Client: The target is a DUF3237 domain-containing protein from Actinomycetes.

Target sequence: MAFQLELRPTPPLQLTPECLVHTGIARLFVTGMLVQGSGAPPEQFGFFIPTATPLPVTATEPQLLAEAHLMTGIATSTSGNFPFGVEHVQAAYLPDPRGGTDRWLYLSGAAHVGREIRLGYRVTVVSM

Starting minibinder: KPELTAKQKEVSAAFEKQKPKKLKGKEFKDYYVSDNEDFDITYLLAEYKDKDGNELEALFAADKDGDIELIQLTFFGDDGFDQ

Consultant: Every structure and binding outcome we discuss is a computed prediction, not a measurement.

Client: Would the binder substitutions L59F and D82V help or hurt the interaction?

Consultant: Hurt, by prediction. Binder L59, on strand 3, rests against target F48 and P97, while loop residue D82 grazes target R118. Phenylalanine may crowd the first site, and valine removes a negative charge near an arginine. The variant has no reliable placement on the target, so its new contacts are unknown. The starting sequence remains the working design.

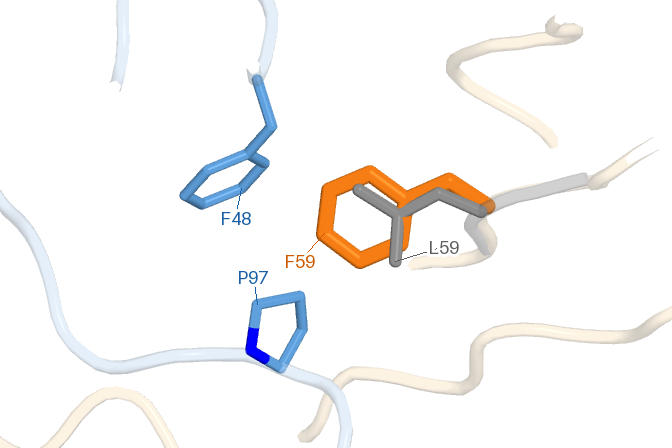
L59F near target F48 and P97, with the old side chain gray, the new one orange and target residues blue. Dashes in these pictures mark polar contacts in a single prediction; some don't hold up in repeat predictions, and the text doesn't count them.

Client: How does the I71G, F81Y variant stack up against the working design?

Consultant: Far behind in predicted binding, with no dependable pose. Binder F81 reaches from a loop to target R8, I25 and R118, where an added hydroxyl may fit poorly. Binder I71 only brushes target L5, but glycine could loosen strand 4, which pairs with a target strand.

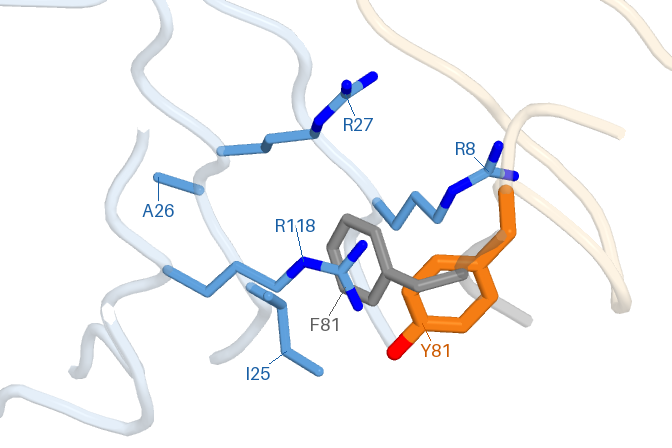
F81Y laid onto the earlier design's pose, near target R8, I25, R27 and R118.

Client: Does the L59V, L73I variant bind more tightly?

Consultant: No, predicted binding is weaker, and the placement is uncertain. Binder L73, on strand 4, forms backbone hydrogen bonds with target L5 and L7 and leans on E6. Isoleucine branches closer to that backbone, while the shorter valine at 59 may not reach target F48 and P97.

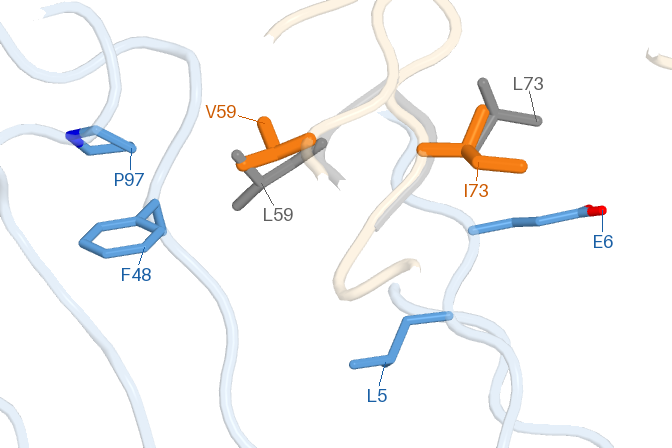
L73I and L59V with target L5, E6, F48 and P97.

Client: Can the L59Y, E69M variant out-bind the working design?

Consultant: No, it is predicted to fall far short, without settling into a clear position. Binder E69, on strand 4, has no stable target contact. Tyrosine at 59 may be too bulky beside target F48 and P97, as phenylalanine may be, though E69M could contribute.

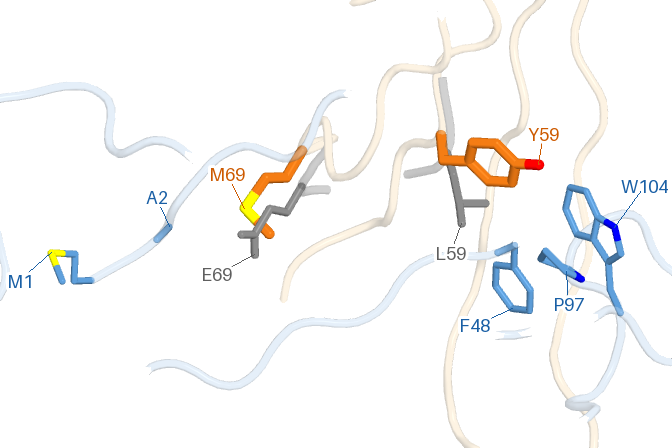
L59Y and E69M with target M1, A2, F48, P97 and W104.

Client: Would S34L with L70D hurt the binder's grip?

Consultant: Yes, modelled binding weakens greatly, leaving no trustworthy complex. Binder S34, on strand 1, hydrogen-bonds to the backbone of target P97, which a leucine side chain cannot do. Binder L70 only skims target Q4, but aspartate is a poor strand former and may unsettle strand 4.

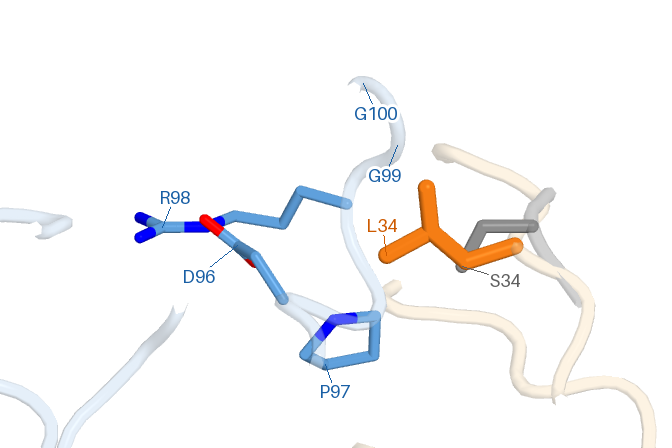
S34L laid onto the earlier design's pose, beside target residues D96 through G100.

Client: Would I71L with F75D help or hurt?

Consultant: It is predicted to hurt. Binder F75, on strand 4, lies against target E6 and R8 and pairs its backbone with L7. The new geometry is unresolved, but aspartate would replace a broad ring with a negative charge near that glutamate. I71L alters only a marginal contact, though its effect cannot be separated.

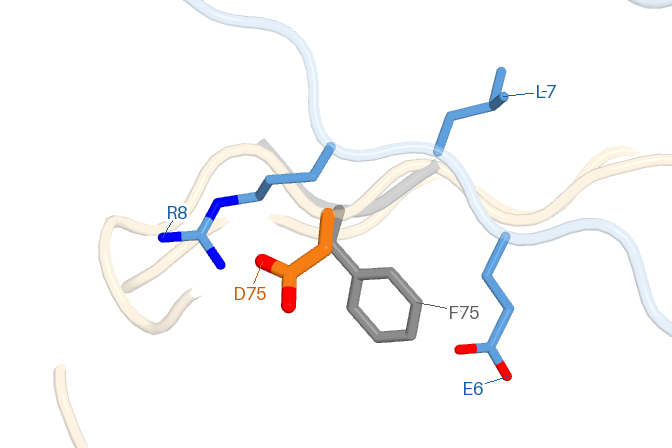
F75D with target E6, L7 and R8.

Client: How does the Y43D, Q72L variant compare with the working design?

Consultant: Far behind in computed binding, with no credible placement. Binder Y43, on strand 2, rests on target P97. Binder Q72, on strand 4, contacts target L7, F47 and F48 and hydrogen-bonds to the F48 backbone. Losing either the ring against proline or the amide's hydrogen bond could be costly.

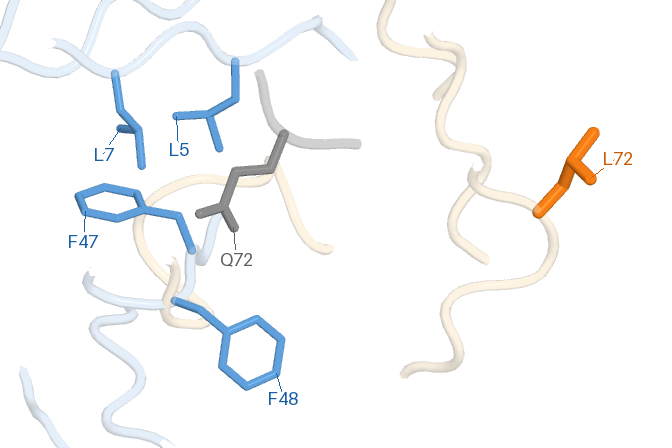
Q72L laid onto the earlier design's pose, near target L5, L7, F47 and F48.

Client: Does L70N with Q72M give tighter binding?

Consultant: No, binding is expected to be much weaker, and the pose is unclear. Methionine has roughly glutamine's reach but cannot replace its hydrogen bond to target F48, suggesting that length alone is insufficient. Asparagine at binder position 70 may also weaken the strand.

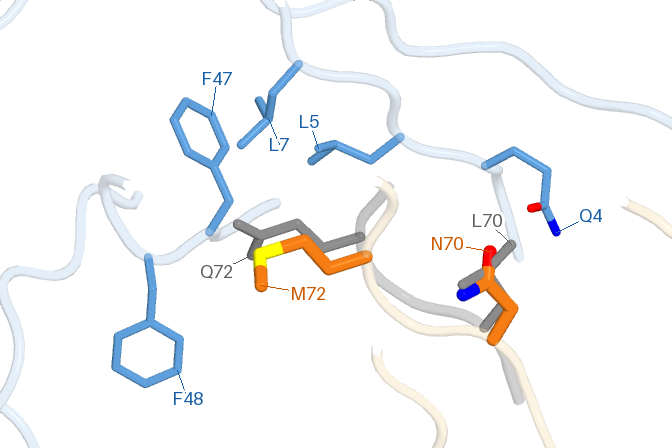
Q72M and L70N with target Q4, L5, L7, F47 and F48.

Client: Can the I71F, L73M variant out-bind the working design?

Consultant: No, it falls short in the prediction. Both strand 4 residues stay hydrophobic, and their backbones could in principle still pair. Their altered shapes may fit less well near target L5 and E6, but without a reliable complex the contacts do not explain the loss.

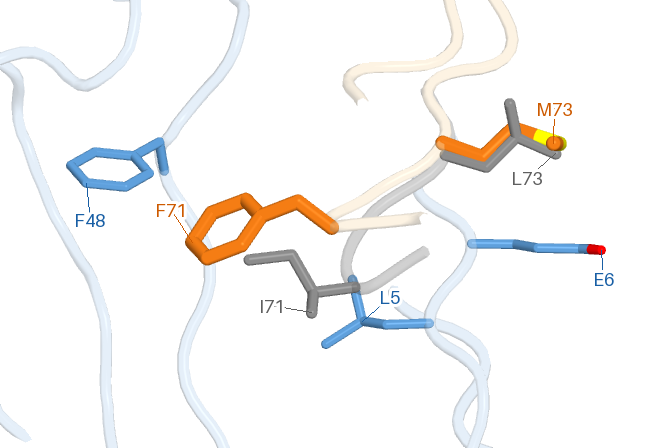
L73M and I71F with target L5, E6 and F48.

Client: Would V33A with F75N loosen the binder's hold?

Consultant: Yes, predicted binding weakens and the placement becomes doubtful. Binder V33, on strand 1, makes no consistent target contact. Asparagine is neutral, so charge repulsion cannot explain both variants at 75. Losing the ring against target E6 and R8 is a plausible shared cause.

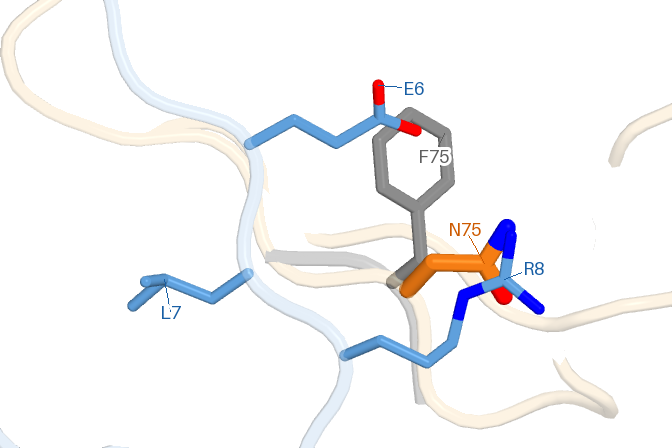
F75N with target E6, L7 and R8.

Client: Would L59V with L73Y help or hurt?

Consultant: Hurt badly, according to the prediction, which offers no firm pose. The same valine paired with L73I loses less, suggesting that tyrosine suits binder position 73 less than isoleucine does. Its large ring may crowd target E6 or disturb the neighboring strand pairing.

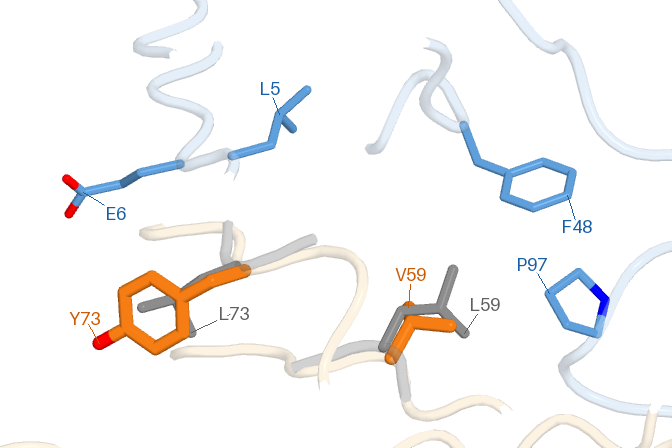
L73Y and L59V with target L5, E6, F48 and P97.

Client: Where does the V33M, E57F variant stand against the working design?

Consultant: Behind it in predicted binding, with an uncertain placement. Neither binder V33 nor E57, on strand 3, steadily touches the target, so contacts do not explain this result. The working design is still the starting sequence.

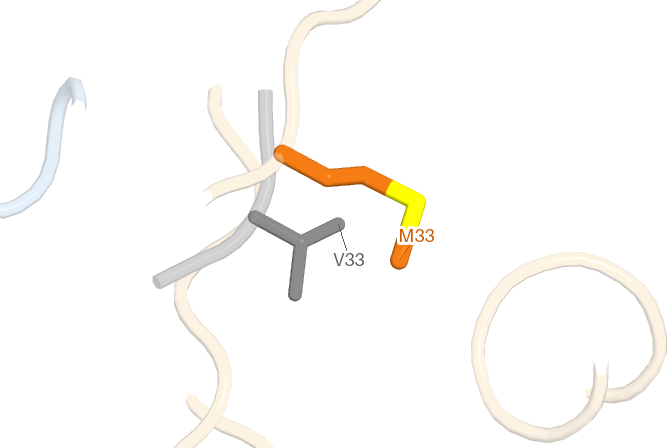
V33M, with no target residue close enough to be drawn.

Client: Does the K19Y, S34A variant bind more tightly?

Consultant: Yes, it is predicted to, and it becomes the working design. Binder loop residue K19 has no lasting target contact, whereas Y19 hydrogen-bonds to target Q4. Binder A34 gives up serine's hydrogen bond to target P97 and sits against R98, whose hydrocarbon stretch can suit a methyl group.

Elsewhere, binder K22 gains a salt bridge with target E6, though it also approaches the positively charged R27. Binder F81 gains target E6 and loses R118, and binder F75 loses target R8. Neither substitution can take sole credit for this rearrangement.

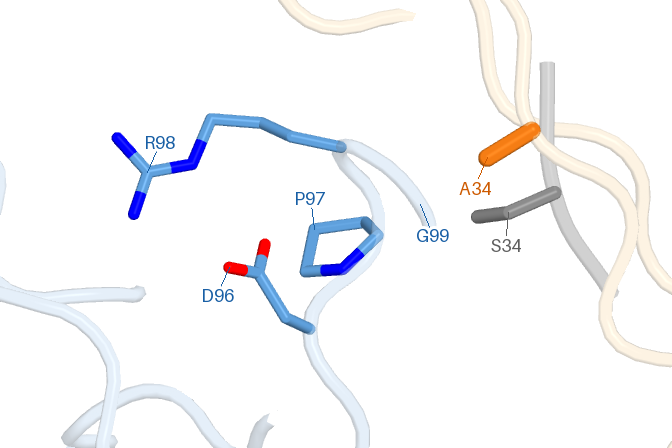
S34A with target D96, P97, R98 and G99.

Client: Can a variant with Y19K and T74I out-bind this working design?

Consultant: No, it is computed to fall far short, with no convincing pose. Restoring lysine removes the tyrosine that bonds to target Q4. Binder T74, on strand 4, nestles among target L7, P9 and P50, where the larger isoleucine may not fit.

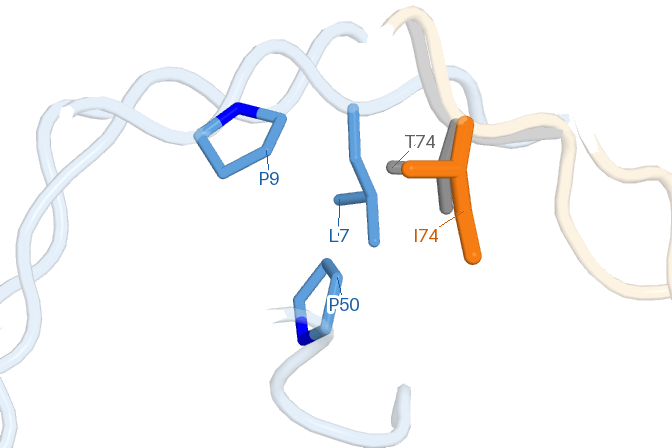
T74I with target L7, P9 and P50.

Client: Would Y43F with T74F hurt the grip?

Consultant: Yes, predicted binding drops sharply, and the new contacts cannot be read. Binder position 43 keeps a ring for target P97 but loses its hydroxyl, while position 74 grows considerably. Both variants at 74 fit the idea of limited room, though neither isolates it.

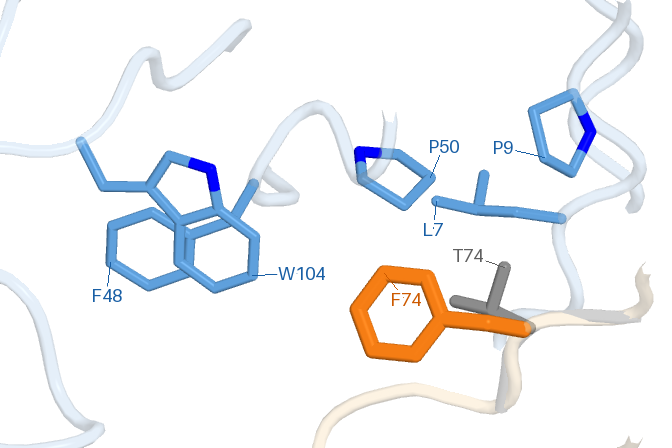
T74F with target L7, P9, F48, P50 and W104.

Client: Would K22M with L45A help or hurt?

Consultant: Hurt greatly in the model, leaving no secure placement. Methionine cannot form the salt bridge between binder loop residue K22 and target E6, although it removes a like charge near R27. Binder L45, on strand 2, lies against target R98, which alanine may be too short to reach.

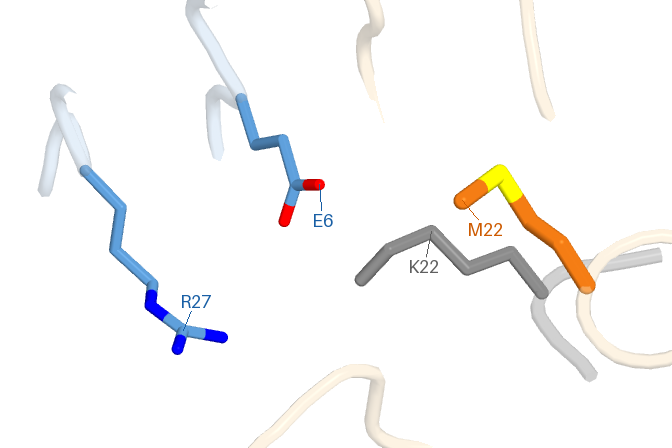
K22M with target E6 and R27.

Client: How does the K17E, Q72F variant stack up?

Consultant: Far behind the working design in predicted binding, with its position unresolved. Binder K17, in helix 1, has no regular target contact. Phenylalanine at 72, like leucine and methionine, lacks the amide that bonds to the target F48 backbone, a plausible common cause of all three losses.

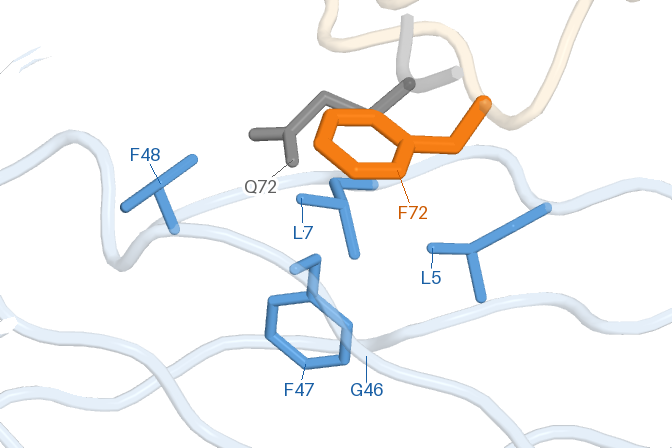
Q72F with target L5, L7, G46, F47 and F48.

Client: Does the L45M, A46L variant bind more tightly than the working design?

Consultant: Yes, it is predicted to bind much more tightly, and both substitutions are kept. Binder M45 retains the contact with target R98 and also reaches W104. Methionine is longer and more flexible than leucine, and its sulfur sits well against aromatic rings. Binder position 46, also on strand 2, has no persistent target contact before or after. Leucine there might support the binder's fold, so the gain belongs to the pair.

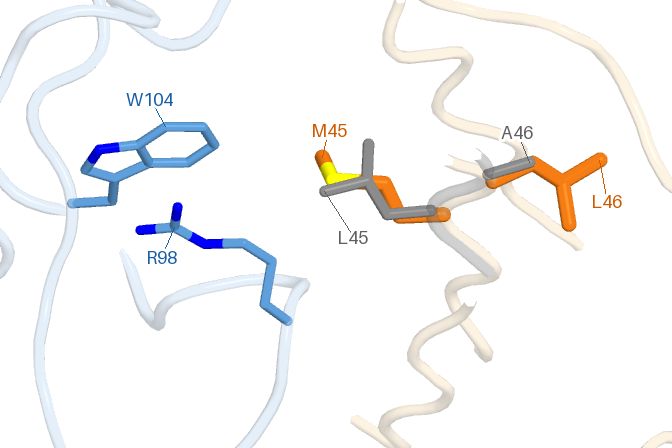
L45M and A46L with target R98 and W104.

Client: Which design comes out best overall?

Consultant: The one carrying K19Y, S34A, L45M and A46L. Its predicted binding is far better than the start's, and its interface is modelled with confidence.

Final sequence: KPELTAKQKEVSAAFEKQYPKKLKGKEFKDYYVADNEDFDITYLMLEYKDKDGNELEALFAADKDGDIELIQLTFFGDDGFDQ

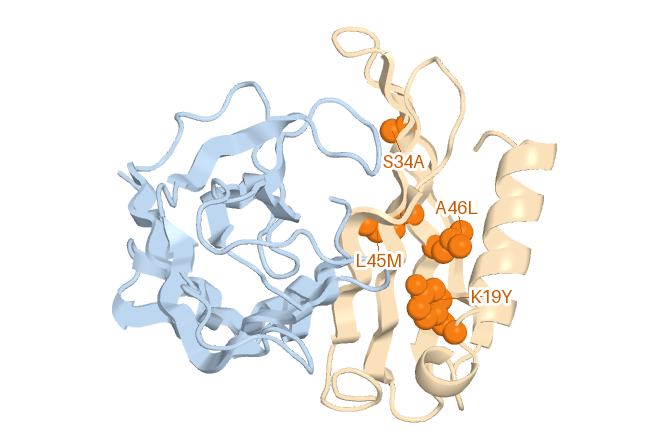
The whole final complex, with the target pale blue, the binder pale orange and side chains that differ from the start as orange spheres.

Client: What does this target want from a binder?

Consultant: The predictions favor a strand that pairs with target L5 and L7 through the backbones of binder L73 and F75. Along it, they favor glutamine at 72 to hydrogen-bond to target F48, leucine at 73 and a ring at 75 against target E6, and compact threonine at 74. Binder F76 covers target P9 and P50, though no variant tests it.

Around that strand, the favored binder places leucine at 59 against target F48 and P97, tyrosine at 43 on P97, and flexible methionine at 45 against R98 and W104, accompanied by leucine at 46. Binder Y32 also meets target R98, and binder F81 spreads over target E6, L7, R8, I25 and R27. Salt bridges join binder K22 to target E6 and binder D82 to target R118. Binder Y19 and A34 stay, but their earlier contacts are not among those of the final interface.

The predictions disfavor hydrophobic replacements at 72, extra bulk at 73 or 74, rings or valine at 59, small polar residues at 75, and poor strand formers at 70 or 71. Because every substitution comes with a partner, these position-by-position preferences remain inferences.